Computed design notes for an antibody Fv against an Adhaeribacter STAS/SEC14 domain-containing protein

The target was a STAS/SEC14 domain-containing protein from the bacterium Adhaeribacter, and the sequence used may be a single domain of it. The binder was an antibody Fv, made of a heavy-chain variable domain (HC) and a light-chain variable domain (LC). Residues are numbered sequentially along each chain as shown. The structures are models, and the binding outcomes were likewise computed from predicted interfaces; nothing here has been measured.

Target sequence: MILPETPDFFQIAYDTQTQIAELHWDRYTGSETFRDNYRMLAQFMKSHHLNCALINVRERGEVPYSDQAWLCQEVFPELITQTRKTVKLAYVINEIHFYALQSESPSGQMETYGDLLKMRFFLDEAAARQWLKAI

The site on the target combined two helical stretches, one running from Y65 to Q73 and the other from I96 to E104, with strand residues M119 and F121 and the loops around E62, P106 and T112. It was therefore a mixed surface: aromatic and greasy in places (Y65, F76, Y99, F121), polar in others (Q68, S103, S105), with acidic groups at E62 and E104.

Starting design: VH: EVQLVESGGGLVQPGGSLRLSCAASGLTSGISIERWVRQAPGKGLEWVSLIEPNGETHYADSVKGRFIISRHNSKNILYLQMNSLRAEDTAVYFCARYDILEPKRVWGQGTAVTVSA VL: DIQLTQSPSFLSASVGDRVTITCRASQGIDNYLAWYQQKPGRAPKLLIYAASYLESGVPSRFSGSGSGTVFTLTISSLQPEDFATYYCQQKYNFPLTFGQGTKLEIK

In silico complex, binder last:
Amino acid sequence: MILPETPDFFQIAYDTQTQIAELHWDRYTGSETFRDNYRMLAQFMKSHHLNCALINVRERGEVPYSDQAWLCQEVFPELITQTRKTVKLAYVINEIHFYALQSESPSGQMETYGDLLKMRFFLDEAAARQWLKAI
Amino acid sequence: EVQLVESGGGLVQPGGSLRLSCAASGLTSGISIERWVRQAPGKGLEWVSLIEPNGETHYADSVKGRFIISRHNSKNILYLQMNSLRAEDTAVYFCARYDILEPKRVWGQGTAVTVSA
Amino acid sequence: DIQLTQSPSFLSASVGDRVTITCRASQGIDNYLAWYQQKPGRAPKLLIYAASYLESGVPSRFSGSGSGTVFTLTISSLQPEDFATYYCQQKYNFPLTFGQGTKLEIK
């Protein structure tokens, strides 16, 4: 049996050497798919005992506020409760998003939920992986 | 979409206190950078304070030690506690919000604070 | 603190004119510079962020350029709705200071 593939716009991978879940997401295709994708990421991380994810959304496009609110309310707390370690999420984003975010906070402090979940934004995957591997 | 409404402005004597509120209506991502900017009558814009998603706060030197920025995450309300008010604090105070997961910038319409004897 | 000085402080121009406003920083701020438009009695409106990126919904006649210490806002062909006060703001380091403003008036 072959699992359904979404090779053009959604992939989850895992490197046993780095212990990082890697999500690549090239298109927003609606609210239900968005939420299923994050549920899939959360379950994948639970199954493999991962606390670090690289989430590449450079090409995904805009997401409605209701889906982002759902993510913060439902997925992030689940990620926090399924591990004893700090959850680290590295988002790889496009230049427009990155410079918009940069223009709002020069400190770059992106820690959320206290010490339980840390989130940071990057222009490239190499920098993201480096941050995820640190400490 | 998201709208911001400031309240709590008014007339107060020097040395008094006021608390400004900025309520967000509509759905929000829950992770935001929020700030206060003020404008004295006939003058330019002045940055006052900012609070980051992790709760870290920053202040202009002119208000540090007297003003306290805070927020109630579950109610989506941003506050500015203004203590030991001075005549030079007279201004319209604007709140602004930036949601970091979906980059949207929103400003309130402002609330007026007048500090005079 | 990083000081921003705008020039000119006042500008008188006609509909259809091309105008340029300059913002100078007291130290290097890379591209951490925003431009705002403000009309009387209204909140500021962001036009340009990161020196040259146009905010969504802002007309393409607005453009920004510069890096380091000198930045410009250009309006290629003035429209009646562009008569306002314009501010730069640096976002490089706290406190996040504004320039003193440039009032653009109809001639």

In the starting model, the third heavy-chain loop lay across the middle of this site. HC Y98 covered target A100, L101 and E104, while HC I100 and HC L101 sat against F121 and made hydrogen bonds through their own backbones to H97 and Q68. HC R35, HC R105 and LC K91 all formed salt bridges with target E104. The light chain covered Y99 and P106.

The first design made three changes to the starting binder: HC R to M at position 97, LC Y to R at position 32 and LC F to W at position 94. HC R97 had no steady contact with the target, LC Y32 packed against target Q102 and hydrogen-bonded to it, and LC F94 lay on target P106. The design was a better predicted binder than the start, and all three changes passed into the template. HC M97 still made no steady contact, LC R32 kept its packing on Q102 but not the hydrogen bond, and LC W94 stayed on P106. The broader aromatic face of W may have suited P106, but the three changes were made together and their shares cannot be separated.

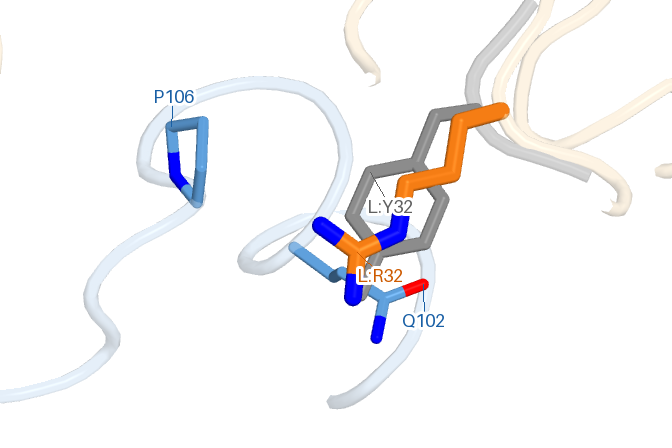
LC Y to R at position 32, with target residues Q102 and P106 in blue, the old side chain in gray and the new one in orange. These views use one predicted model apiece and draw its polar contacts as dashes; the text counts only contacts that most of the models share.

The next design carried HC E to V at position 102. In the template, HC E102 packed on target E62, V63 and Y65, and its side chain hydrogen-bonded to the backbone of V63, but its negative charge also sat close to that of E62. The modelled interface improved, and V102 was kept in the template. HC V102 still packed on Y65 and now paired backbone to backbone with V63. The likely reason is that the change removed a repulsion between two acids and left a small greasy side chain beside an aromatic one.

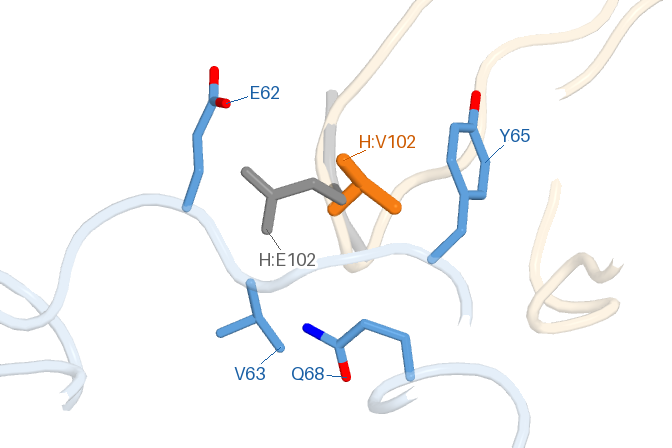
HC E to V at position 102, shown with target residues E62, V63, Y65 and Q68.

LC K to H at position 91 followed. LC K91 packed on target S103 and its side chain hydrogen-bonded to the backbone of that residue. Predicted affinity was about level with the template, which stayed as it was. LC H91 still packed on S103, while its hydrogen bond moved to the backbone of neighbouring Q102. One polar contact had replaced another, which may be why little changed.

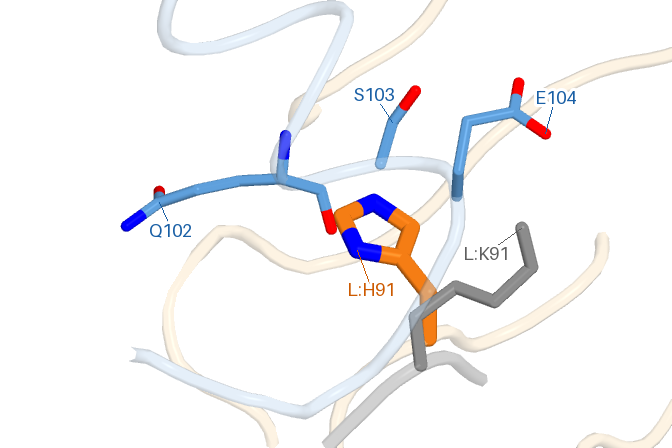
LC K to H at position 91, shown with target residues Q102, S103 and E104.

Another design changed HC D to S at position 99, where D99 packed on target Y65. The change was predicted to be harmless but brought no gain, so D99 remained in the template. HC S99 kept the contact with Y65, and small shifts nearby brought HC L101 onto F76 and Y91. Since both D and S are small and polar, the edge of Y65 probably accepted either.

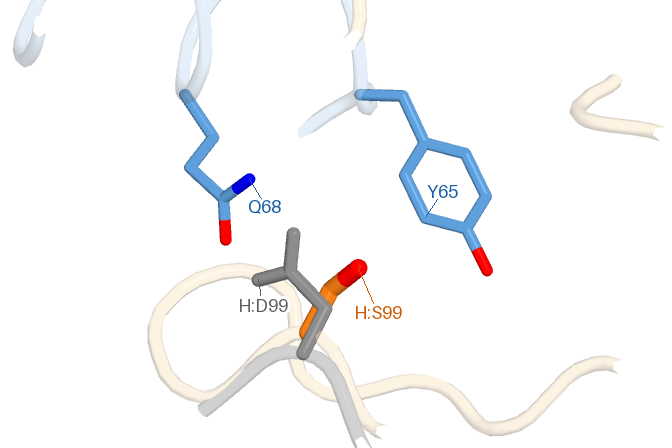
HC D to S at position 99, shown with target residues Y65 and Q68.

Three changes came together in the design after that: HC M to E at position 97, HC Y to P at position 98 and LC Y to T at position 92. HC M97 and LC Y92 made only marginal contact, with target Y65 and P106 respectively, whereas HC Y98 packed on A100, L101 and E104. Computed binding went down by a large margin, and the template was unchanged. HC P98 no longer had a steady contact with the target, HC E97 placed a negative charge near that of E104, and LC T92 touched P106 as lightly as before. The lost aromatic contact and the new repulsion are both plausible causes, and the design does not tell them apart.

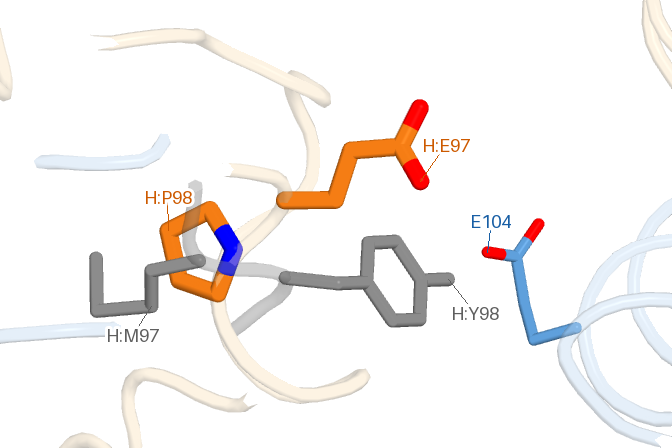
HC Y to P at position 98 and HC M to E at position 97, shown with target residue E104, the old binder being laid onto the new pose.

HC I to R at position 33 was tried next. HC I33 packed on target E104 in the midst of the interface. The result was a poorer predicted binder, and I33 was retained. HC R33 reached E104, S105 and M110, yet no salt bridge with E104 appeared in the model, and the backbone pairing between HC V102 and V63 was lost. A likely reason is that a long charged side chain was crowded into the interface without a charge partner to pay for it.

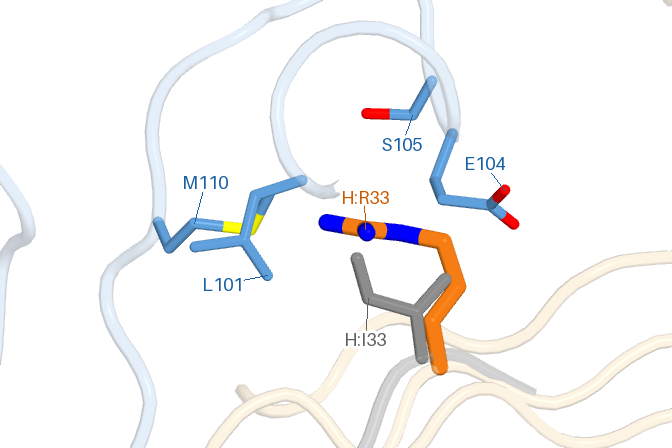
HC I to R at position 33, shown with target residues L101, E104, S105 and M110.

The following design replaced HC P with A at position 53, where P53 packed on target M110. Predicted affinity was higher than the template's, and A53 was carried forward. HC A53 rested on T112 instead of M110, and elsewhere HC L27 gained a contact with A69 and HC T28 one with Y65. The smaller, less rigid residue may have let the heavy chain settle more closely, though this is only an inference from those added contacts.

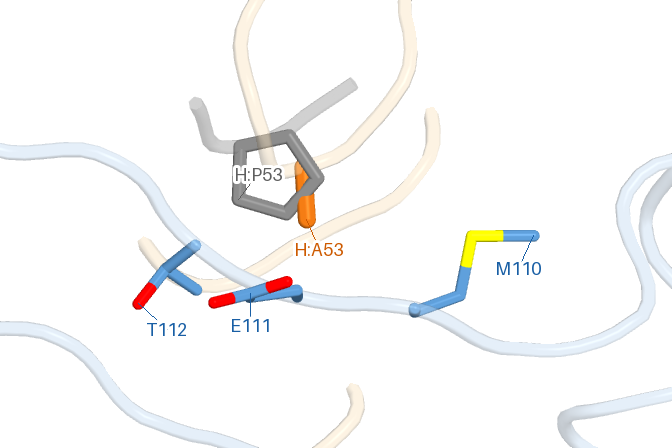
HC P to A at position 53, shown with target residues M110, E111 and T112.

HC I to L at position 31, HC E to W at position 52 and HC I to P at position 100 were then combined. HC I31 packed on target T112. HC E52 hydrogen-bonded to S105 and packed on M110. HC I100 packed on L101 and F121 and hydrogen-bonded through its backbone to H97. The modelled interface deteriorated greatly, and none of the three was kept. Contacts had in fact multiplied: HC L31 spread over C72, F76, T112 and M119, and HC W52 over S105, G108, Q109 and M110. However, the hydrogen bond from E52 to S105 was gone, as was the one from the backbone of HC L101 to Q68. Those losses may have mattered more than the added surface, but the combination hides which change did the damage.

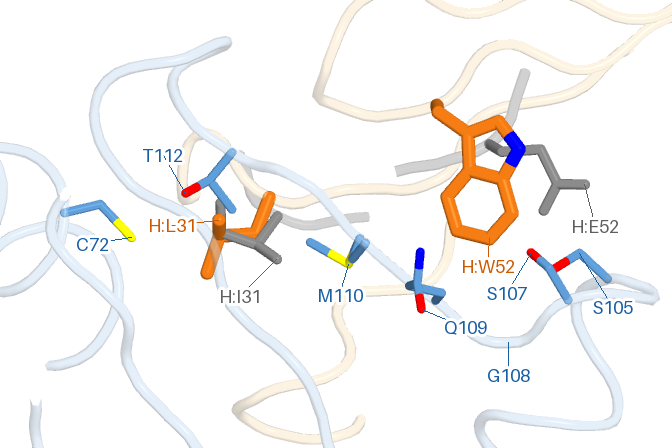
HC I to L at position 31 and HC E to W at position 52, shown with target residues C72, S105, S107, G108, Q109, M110 and T112.

A separate design changed HC I to F at position 100 alone, against the same contacts with target H97, L101 and F121. This too was predicted to be strongly harmful, and I100 stayed in the template. HC F100 held all of those contacts and added M110, but HC I33 came away from E104 and HC E52 lost its hydrogen bond to S105. The larger ring was probably too bulky for the space and disturbed its neighbours.

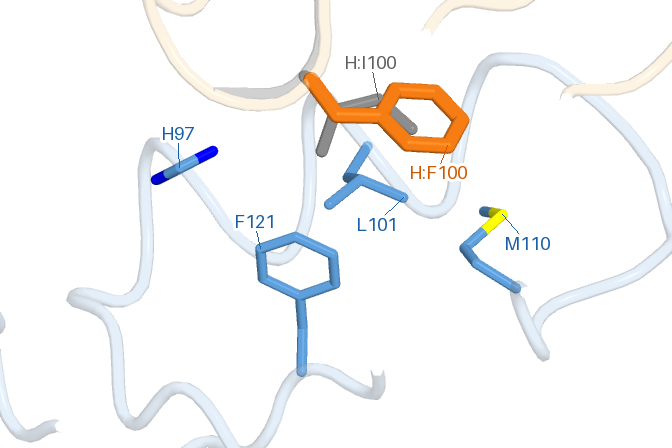
HC I to F at position 100, shown with target residues H97, L101, M110 and F121.

One position along, HC L was changed to F at position 101. HC L101 packed on target Q68 and F121 and hydrogen-bonded through its backbone to Q68. Computed binding fell far below the template's, so L101 was kept. HC F101 touched more of the target, reaching L71, C72, F76, Y91 and M119 as well, but the backbone hydrogen bond to Q68 disappeared. The added bulk likely pushed the loop out of register with the helix.

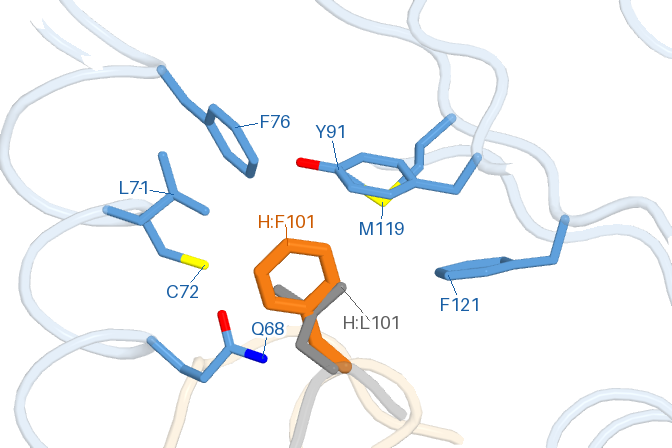
HC L to F at position 101, shown with target residues Q68, L71, C72, F76, Y91, M119 and F121.

The same position took W in a design with three changes: HC S to F at position 29, HC L to W at position 101 and LC W to F at position 94. HC S29 packed on target Q68, HC L101 was placed as just described, and LC W94 lay on S105 and P106. It was a far poorer predicted binder, and the template did not change. HC W101 again covered a wide area without the backbone hydrogen bond to Q68, HC F29 had no steady contact, and LC F94 kept only P106. Excess size at position 101 is again a fair guess, but the other two changes may have contributed.

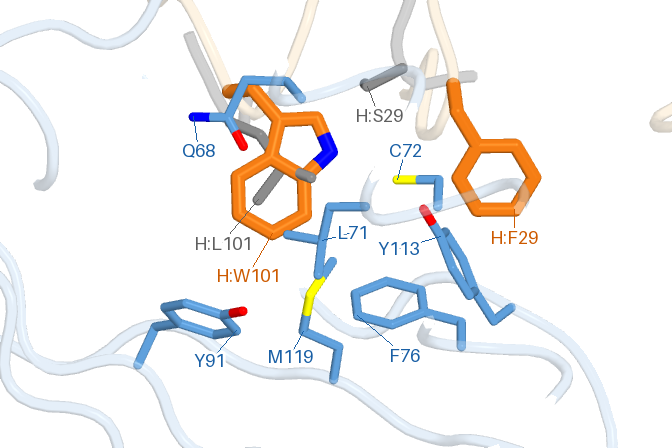
HC L to W at position 101 and HC S to F at position 29, shown with target residues Q68, L71, C72, F76, Y91, Y113 and M119.

LC W to L at position 94 was then tested alone, with W94 packed on target S105 and P106. The change was predicted to be harmful, and W94 remained. LC L94 held P106 but let go of S105. A smaller side chain without an aromatic face probably covered this part of the target less well.

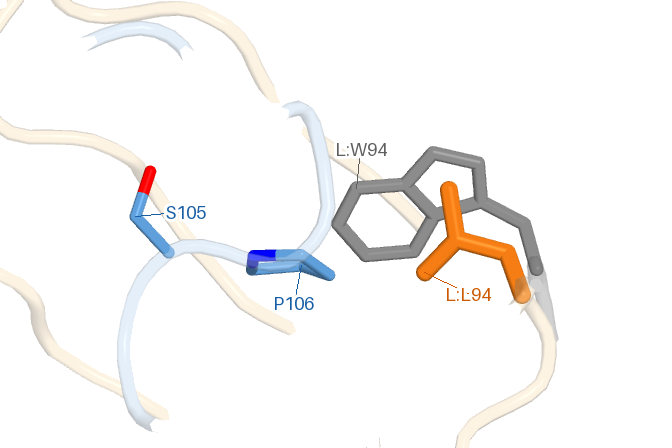
LC W to L at position 94, shown with target residues S105 and P106.

LC position 91 was revisited with K to T. In the current template, the side chain of LC K91 hydrogen-bonded to the backbone of target S103. Predicted affinity was lower, and K91 was kept. LC T91 preserved that hydrogen bond and even packed on S103, so the local contacts do not explain the drop; contacts of HC L27, T28 and I31 were lost at a distance. T is smaller than either K or H, and the missing bulk is one possible reason.

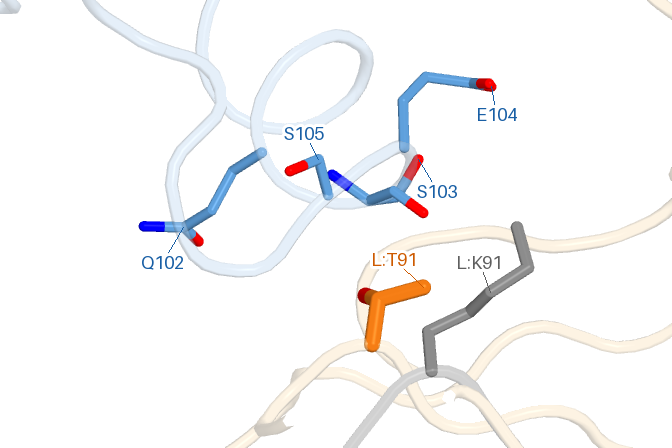
LC K to T at position 91, shown with target residues Q102, S103, E104 and S105.

A further triple design made HC R to K at position 35, HC Y to W at position 98 and LC Y to V at position 92. HC R35 formed a salt bridge with target E104, HC Y98 packed on A100, L101 and E104, and LC Y92 only grazed P106. The modelled interface was much worse than the template's, and all three changes were dropped. HC K35 kept the salt bridge and HC W98 added H97 to its contacts, but the backbone pairing of HC V102 with V63 was lost. The larger W may have displaced the loop, although the changes were not separated.

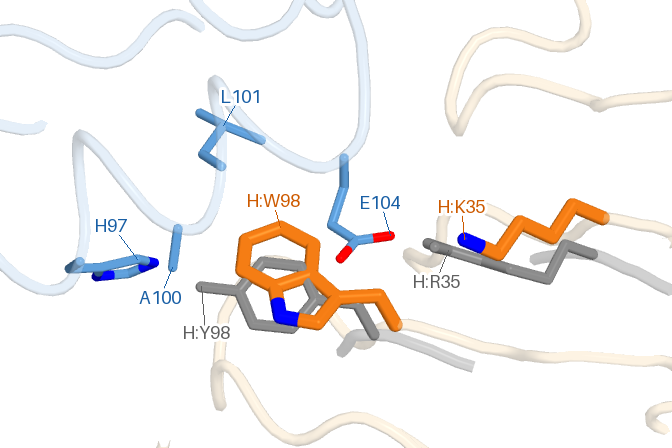
HC Y to W at position 98 and HC R to K at position 35, shown with target residues H97, A100, L101 and E104.

The last design changed HC T to V at position 28, where T28 packed on target Y65. It was a poorer predicted binder, and T28 stayed. HC V28 made only light contact with Y65 and A69, and HC L27 lost its hold on A69. V is close to T in size but lacks its hydroxyl, so the loss of polarity may have played a part.

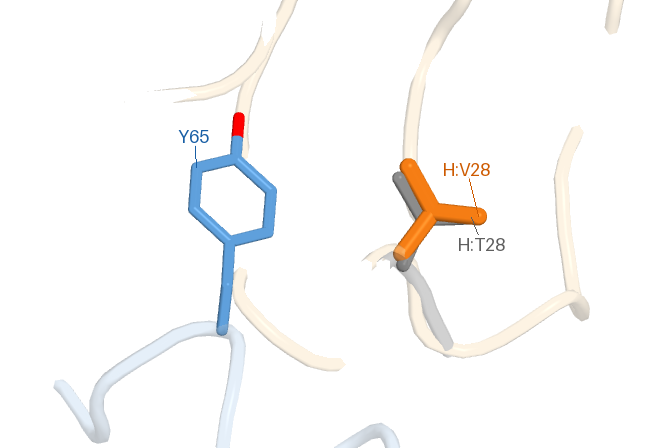
HC T to V at position 28, shown with target residue Y65.

The best design overall was therefore the template that carried HC A53, HC M97, HC V102, LC R32 and LC W94. It was predicted to bind far better than the starting design.

Final design: VH: EVQLVESGGGLVQPGGSLRLSCAASGLTSGISIERWVRQAPGKGLEWVSLIEANGETHYADSVKGRFIISRHNSKNILYLQMNSLRAEDTAVYFCAMYDILVPKRVWGQGTAVTVSA VL: DIQLTQSPSFLSASVGDRVTITCRASQGIDNRLAWYQQKPGRAPKLLIYAASYLESGVPSRFSGSGSGTVFTLTISSLQPEDFATYYCQQKYNWPLTFGQGTKLEIK

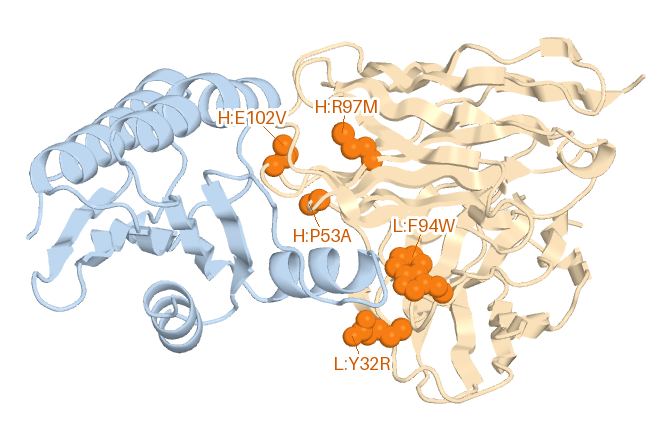
The whole final complex, with the target in pale blue, the binder in pale orange and the side chains that differ from the start as orange spheres.

Taken together, the predictions favored a binder whose third heavy-chain loop filled the centre of the site with side chains of moderate size. At HC positions 100 and 101, I and L were preferred; F was strongly unfavorable at either when tested alone, even where it touched more of the target. The backbone hydrogen bond from position 101 to target Q68 seemed worth protecting. At HC position 98, Y looked suitable against A100, L101 and E104, though P and W were tried there only alongside other changes. Near target E62, HC position 102 favored a small greasy residue over an acid, and an acid at HC position 97, near E104, is best treated with caution. HC position 99 tolerated either D or S beside Y65.

Around the rim, the predictions favored T at HC position 28, A over P at position 53 and I over R at position 33. Target E104 was met by salt bridges from HC R35 and HC R105; R105 was never varied, and K35 appeared only in a combination. On the light chain, a broad aromatic W at position 94 suited S105 and P106 better than L did, and position 91 accepted K or H but not T. The contribution of LC R32 remains unresolved. The main thing to avoid was added bulk in the central loop: more contacts did not bring better predicted binding when they came at the cost of the hydrogen bonds and packing around them.